# Substitutions in a nanobody against an HPP family protein

Our target is an HPP family protein from Eubacteriales, possibly a single domain of it: MKIKNLMNKPAVSFTEEDLVVNALSKMDQHKINGAPVINKDNEVVGMIVKADIYRFLTSDGHTEEYPLNLVMSKNVITANPEEDIKDVALRLRQNNIIALPITENNKLIGFISIEDILDYLIS

Our starting nanobody, numbered sequentially along its chain: QVQLQESGGGLVQAGGSLRLSCKASGITVSDYAMTWYRQAPGKERELVALIYVDGKLWTVDSVKGRFTISRDNVQNTVYLEMNNLKPEDTAVYYCNAIDTRTYHQYWGQGTQVTVSS

The two are predicted to dock like this:
Amino acid sequence: MKIKNLMNKPAVSFTEEDLVVNALSKMDQHKINGAPVINKDNEVVGMIVKADIYRFLTSDGHTEEYPLNLVMSKNVITANPEEDIKDVALRLRQNNIIALPITENNKLIGFISIEDILDYLIS
Amino acid sequence: QVQLQESGGGLVQAGGSLRLSCKASGITVSDYAMTWYRQAPGKERELVALIYVDGKLWTVDSVKGRFTISRDNVQNTVYLEMNNLKPEDTAVYYCNAIDTRTYHQYWGQGTQVTVSS
Repeated sequence: MKIKNLMNKPAVSFTEEDLVVNALSKMDQHKINGAPVINKDNEVVGMIVKADIYRFLTSDGHTEEYPLNLVMSKNVITANPEEDIKDVALRLRQNNIIALPITENNKLIGFISIEDILDYLIS
Repeated sequence: QVQLQESGGGLVQAGGSLRLSCKASGITVSDYAMTWYRQAPGKERELVALIYVDGKLWTVDSVKGRFTISRDNVQNTVYLEMNNLKPEDTAVYYCNAIDTRTYHQYWGQGTQVTVSS
């Protein structure tokens, strides 16, 4: 099963300038735990997850009015749309991450979570 | 099976106090980032208070100095002490747990808090 046949179209992405509060609200609205951060050229420049936001907020002097570029992970692990879902699932587990962007030529084209893969396997 | 059960909500006069409890089973609360969210009618759910795995705390500015989150590891329970309540605090309050290693999260069913003027 190729990842392109299972991946979600990127319904939720953020920019580096988006605020933490807006990211939390949108992730809750879409029932997701993380999303890619893109630049104006649709290139993936970061990854934001709720756990990173929580760690950030509990640091001294931080509020939810901070931009995502101060919170996001900049070492983004991605996958290619032609990769097999087992290889992508292993990458998620080996890197202790819950989701990753699907990219082609560094452009965001999709997104997949470990929950999406699990739901496919048990369907 | 993981369950989060909120309790302690109710009707209270403005200026009053309530203590919300979130009793967990199937997880150990000290291994999770534990949070309280609230959702007022017609509004989106918002993060209110957070206790991280290392015990560090955070509260949203609108409740700072009025609300206090705490954790009792013996009872496996998270609390939200709410003082000087205002009508604007009226909402369903939800307990949430995030595993900081796997990032899986669990939600409670919510408890209603109603603050009358």

Every structure and every effect on binding here is a computer prediction, not a laboratory measurement.

## Trial 1: Leu50→Tyr + Lys56→Thr + Ile98→Tyr

We take the starting design as the reference. In its CDR2, Leu50 rests against the target's Tyr54 and Thr58, and Lys56 against that same threonine. In CDR3, Ile98 meets the target's Lys50 and Tyr54.

What this variant does to predicted binding is reduce it sharply. No reliable complex emerges. Two new rings may crowd the target's Tyr54, but we cannot separate the substitutions.

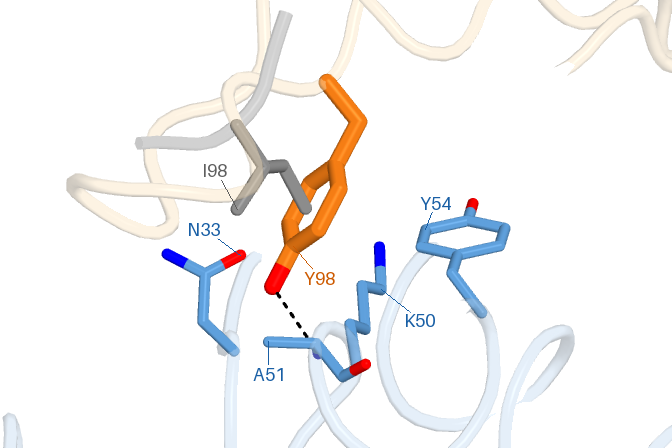
Ile98→Tyr beside the target's Asn33, Lys50, Ala51 and Tyr54, with the old side chain gray, the new one orange and target residues blue. The close-ups each come from a single predicted structure, whose polar contacts are dashed; the discussion ignores those that don't recur across predictions.

## Trial 2: Trp58→Leu

Staying in CDR2, we come to Trp58, which lies against the target's helical Leu57 and Thr58.

Predicted affinity goes far down, and the nanobody has no dependable placement. Leucine is still hydrophobic, but probably cannot cover the same surface as the broad indole ring.

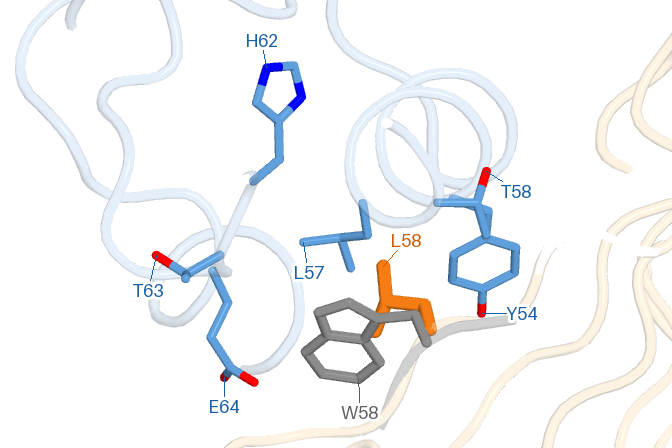
Trp58→Leu, laid onto the reference pose, near the target's Leu57, Thr58 and His62.

## Trial 3: Asn96→Leu + Ile98→Leu + Thr102→Ile

Now we look at CDR3. Asn96 grazes the target's Tyr54, Ile98 meets its Lys50 and Tyr54, and Thr102 brushes the target's own Ile98.

The computed effect is strongly unfavorable for binding. Making the loop more hydrophobic leaves no trustworthy complex, so contacts cannot tell us why.

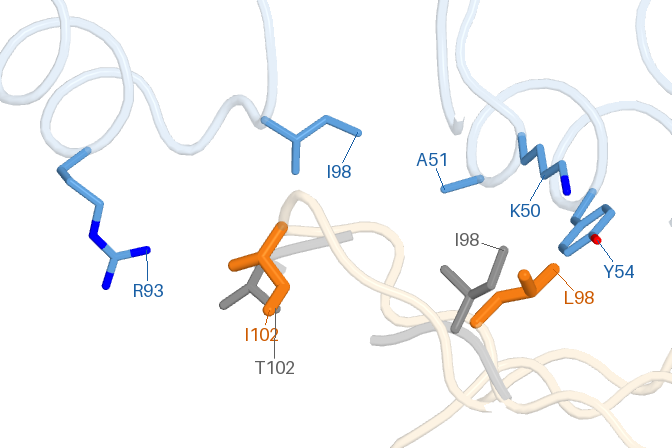
Ile98→Leu + Thr102→Ile, laid onto the reference pose, with the target's Lys50, Tyr54 and Ile98.

## Trial 4: Trp58→His + Tyr103→Lys

Here two aromatics change: Trp58, on the target's Leu57 and Thr58, and CDR3's Tyr103, on the target's Ala51 and Ile98.

This pair heavily disfavors binding in the prediction, and no binding mode stands out. Both replacements are more polar, plausibly a poor match for these largely nonpolar patches.

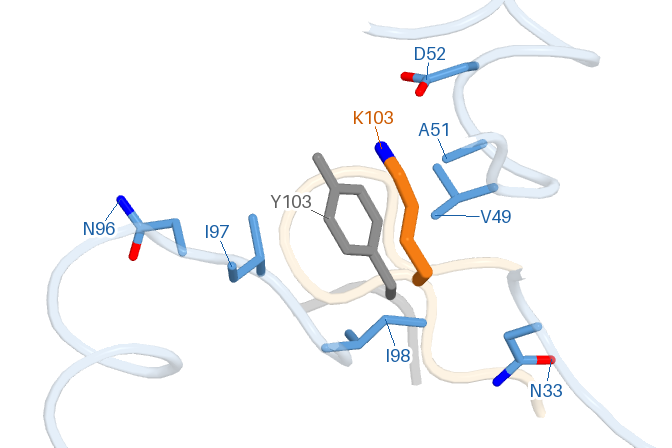
Tyr103→Lys, laid onto the reference pose, among the target's Asn33, Val49, Ala51 and Ile98.

## Trial 5: Tyr52→Asp + Asn96→Glu

Next we add two acids. Tyr52 in CDR2 leans on the target's Tyr54 and Arg55, while the binder's Asn96 only skims that tyrosine.

Under these substitutions, predicted binding is much better, and this becomes the reference. Asp52 hydrogen-bonds to the target's Thr58. Glu96 forms a salt bridge with the target's Lys50, and both presses against and hydrogen-bonds to its Tyr54. These gains apparently outweigh weakened contacts from the binder's Lys56 and His104, though we cannot divide the credit.

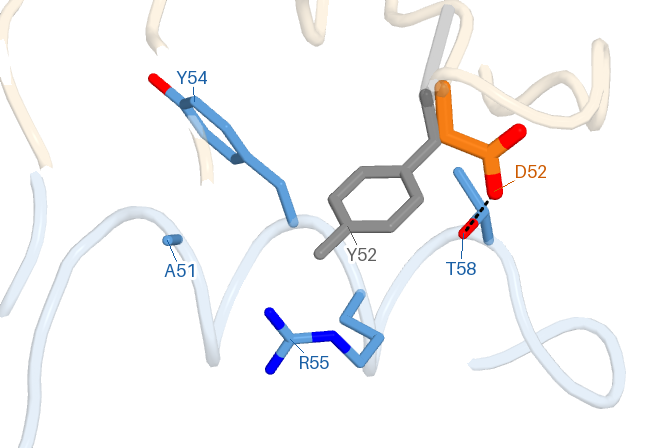
Tyr52→Asp beside the target's Tyr54, Arg55 and Thr58.

## Trial 6: Lys56→Ser

The binder's Lys56 now makes only glancing contact with the target's Thr58.

For this variant, the modelled strength of binding shrinks drastically, with no settled complex. So faint a contact does not explain the loss.

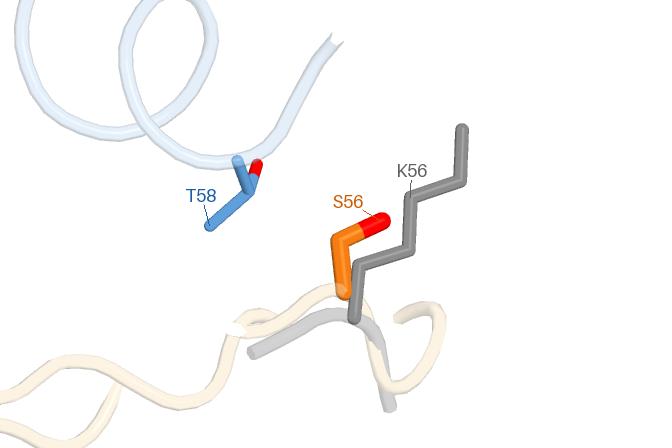
Lys56→Ser, laid onto the reference pose, near the target's Thr58.

## Trial 7: Tyr103→Trp

The binder's Tyr103 sits against the target's Val49, Ala51 and Ile98, and its backbone hydrogen-bonds to the target's Asn33.

What tryptophan does to predicted binding is reduce it greatly. It keeps the backbone bond and reaches the target's Met47, but leaves Ala51. Elsewhere, the binder's Lys56 regains the target's Thr58, while Asp52 loses it and the framework's Glu44 loses a hydrogen bond to the target's Gln29. Perhaps the larger ring nudges the whole nanobody.

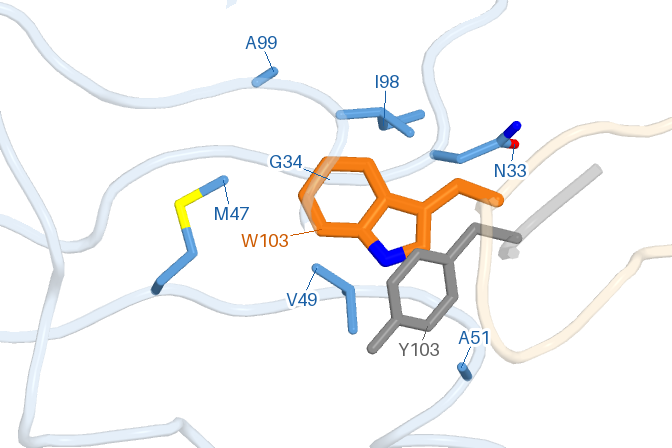
Tyr103→Trp among the target's Asn33, Met47, Val49, Ala51 and Ile98.

## Trial 8: Val53→Thr + Trp58→Phe + Glu96→Asn

Val53 in CDR2 has no lasting contact. Trp58 now spans the target's Leu57, Thr58 and Glu64 and hydrogen-bonds to its His62 backbone. Glu96 holds the target's Lys50 and Tyr54.

Predicted affinity drops steeply, leaving no credible arrangement. Phenylalanine cannot donate that hydrogen bond and asparagine cannot form a salt bridge, so both may contribute.

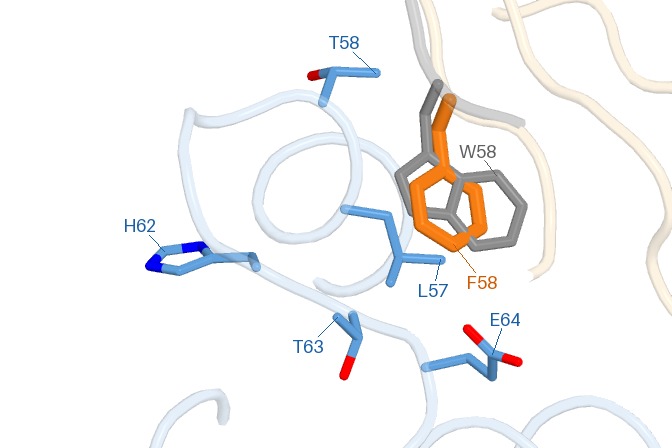
Trp58→Phe beside the target's Leu57, Thr58, His62 and Glu64.

## Trial 9: Leu57→Met + Trp58→Tyr + Thr100→Phe

The binder's Leu57 brushes the target's Thr58, next to Trp58 and its bond to the target's His62. In CDR3, Thr100 grazes the target's Ala51 and Arg55.

The computed effect is unfavorable for binding. Met57 stays peripheral, Tyr58 bonds to the target's Glu64 backbone instead, and Phe100 covers the target's Ala51, Tyr54 and Arg55. But the binder's Leu47 loses that tyrosine and Tyr103 loses its backbone bond, so the added packing may disturb the existing fit.

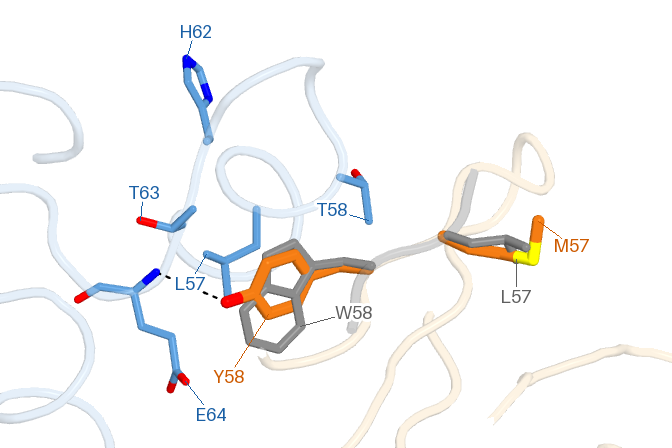
Trp58→Tyr + Leu57→Met near the target's Leu57, Thr58, Thr63 and Glu64.

## Trial 10: Thr100→Glu + Tyr103→Arg + Gln105→Tyr

Back in CDR3, Thr100 skims the target's Ala51 and Arg55, Tyr103 occupies its nonpolar patch, and Gln105 hydrogen-bonds to the target's Asn33.

This combination strongly disfavors predicted binding, and the nanobody docks differently. Glu100 pairs with the target's Lys74, Arg103 pairs with its Asp52 but approaches the like-charged Arg55, and Tyr105 lies against its Phe56, Ser59 and His62. The new salt bridges apparently cannot replace the original interface.

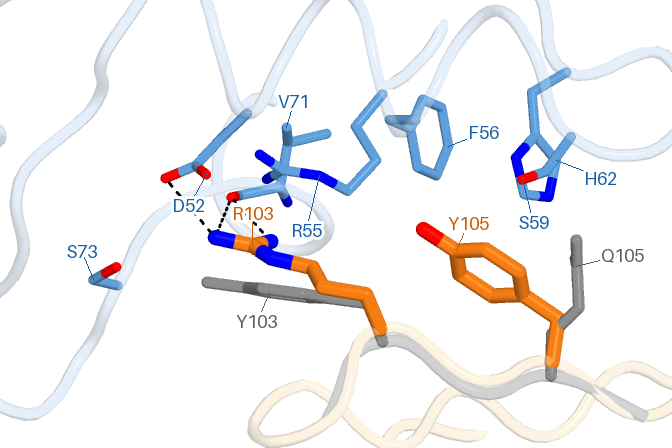
Tyr103→Arg + Gln105→Tyr, with the old binder laid onto the new pose, near the target's Asp52, Arg55, Phe56 and His62.

## Trial 11: Tyr103→Phe

What if we remove only the hydroxyl from Tyr103, which sits on the target's Val49, Ala51 and Ile98?

Under this substitution, predicted binding is worse. The nanobody again shifts, placing Phe103 against the target's Arg55, Phe56 and Val71. Tyrosine's size and polar tip may together favor the original placement, though its hydrogen bond there comes from the backbone, leaving the hydroxyl's role unexplained.

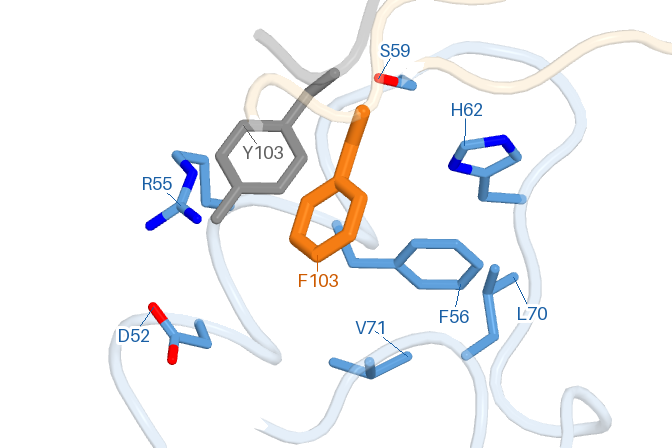
Tyr103→Phe, with the old binder laid onto the new pose, near the target's Arg55, Phe56 and Val71.

## Trial 12: Thr35→Leu

In CDR1, Thr35 sits directly against the target's Tyr54.

For this variant, the computed strength of binding shrinks severely, and no convincing complex forms. Several binder side chains already surround that tyrosine, probably leaving little room for leucine.

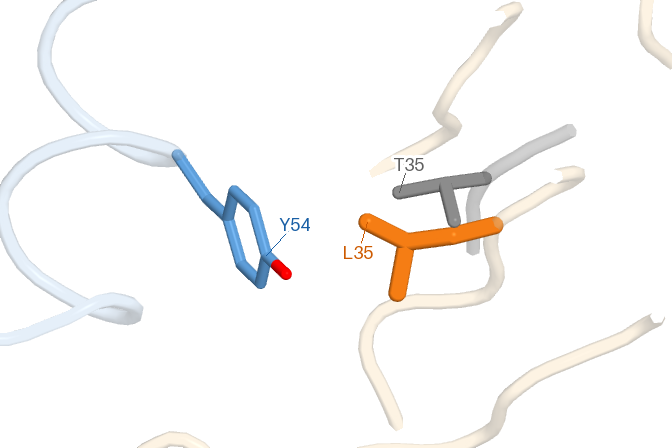
Thr35→Leu beside the target's Tyr54.

## Trial 13: Gln105→Asp

We return to the binder's Gln105, which touches and hydrogen-bonds to Asn33 in a target loop.

What aspartate does to predicted binding is improve it, giving us a new reference. Asp105 keeps the hydrogen bond and adds a salt bridge to the target's Lys50, while the binder's Lys56 settles back onto the target's Thr58. The likely advantage is a complementary charge gained without sacrificing the polar contact.

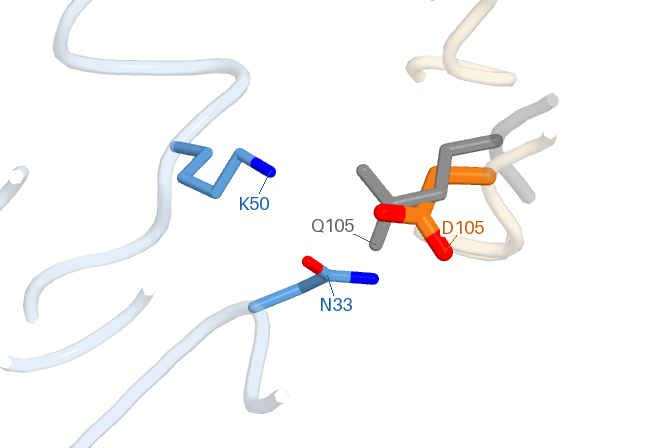
Gln105→Asp with the target's Asn33 and Lys50.

## Trial 14: Glu96→Asn

The binder's Glu96 engages both Lys50 and Tyr54 of the target, and here we restore the original asparagine alone.

Predicted affinity goes down, so glutamate stays. Asn96 only skims the target's Tyr54, and the binder's Asp105 loses its salt bridge too. Glutamate's reach and charge seem to matter, perhaps holding the target's lysine where both acids can meet it.

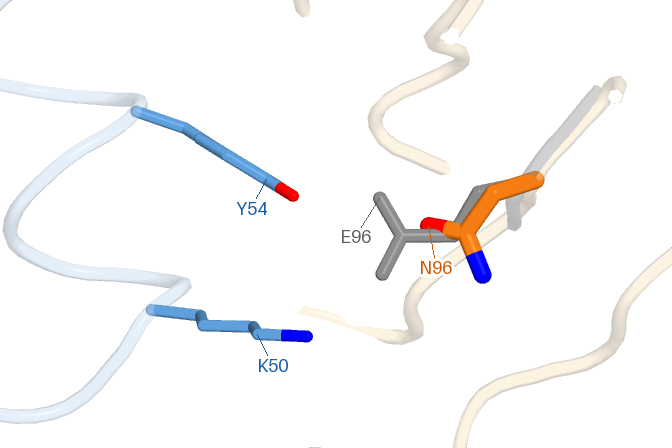
Glu96→Asn with the target's Lys50 and Tyr54.

## Trial 15: Asp52→Tyr + Ile98→Leu

The binder's Asp52 hydrogen-bonds to the target's Thr58, and the binder's Ile98 lies against the target's Lys50 and Tyr54.

The computed effect is highly unfavorable for binding, with no well-defined complex. The restored tyrosine may no longer fit, but this pair does not isolate it.

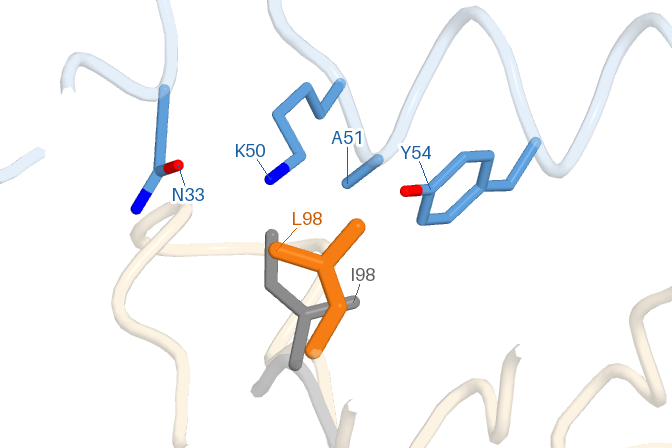
Ile98→Leu, laid onto the reference pose, near the target's Lys50, Ala51 and Tyr54.

## Trial 16: Leu57→Phe + Ile98→Leu + His104→Tyr

The binder's Leu57 brushes the target's Thr58, its Ile98 meets the target's Lys50 and Tyr54, and His104 in CDR3 grazes the target's Glu115.

This set favors predicted binding and becomes the reference. Phe57 remains peripheral, and the binder's Lys56 slips off the target's Thr58. Leu98 adds contact with the target's Ala51, while Tyr104 lies against the target's Ile98 and hydrogen-bonds to its Glu115. Those CDR3 contacts plausibly explain the gain, though no substitution is isolated. Leucine can evidently fit at 98, suggesting that its companions caused the earlier losses.

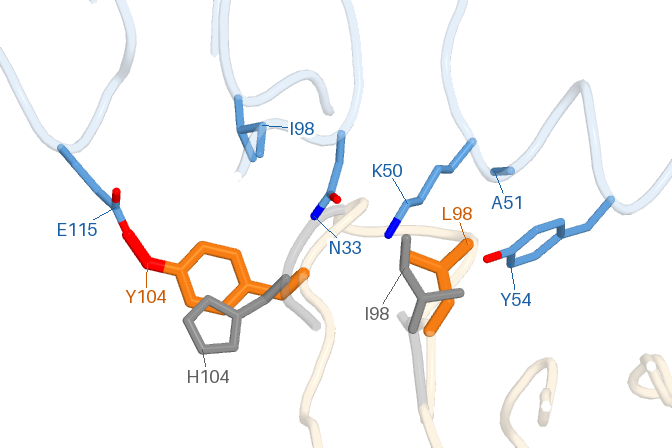
Ile98→Leu + His104→Tyr with the target's Lys50, Ala51, Tyr54, Ile98 and Glu115.

## What this target wants

Our best design carries Tyr52→Asp + Leu57→Phe + Asn96→Glu + Ile98→Leu + His104→Tyr + Gln105→Asp, and is predicted to bind far better than the start: QVQLQESGGGLVQAGGSLRLSCKASGITVSDYAMTWYRQAPGKERELVALIDVDGKFWTVDSVKGRFTISRDNVQNTVYLEMNNLKPEDTAVYYCEALDTRTYYDYWGQGTQVTVSS

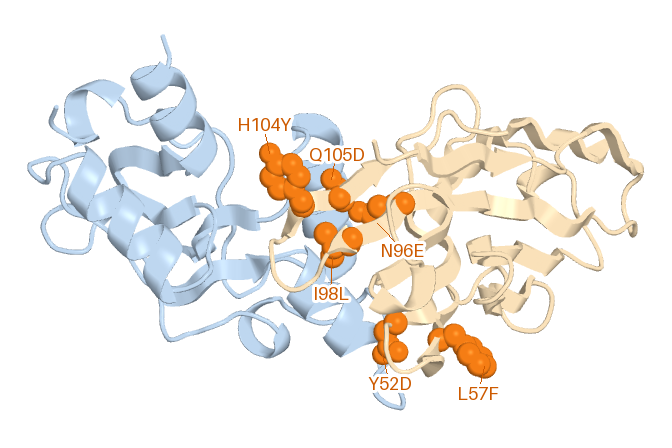
The final complex, with the target pale blue, the binder pale orange and substituted side chains as orange spheres.

The predictions favor a close fit around the target's Tyr54, with the binder's small Thr35, hydrogen-bonding Tyr37 and leucines at 47, 50 and 98. They favor acids at binder positions 96 and 105, facing the target's Lys50. The framework's Glu44 and Arg45, never varied, supply polar contacts to the target's Ser25, Gln29 and Asp28.

At the binder's aromatic positions, they prefer tryptophan at 58 and tyrosine at 103 to every alternative tried. Tyr104 and Asp52 also belong to the favored combination, although neither is tested alone and Asp52 ends without a steady contact.

They disfavor extra bulk at binder position 35, a short neutral residue at 96, and shortening Lys56, however peripheral it looks. Above all, they favor new contacts that leave the existing fit intact.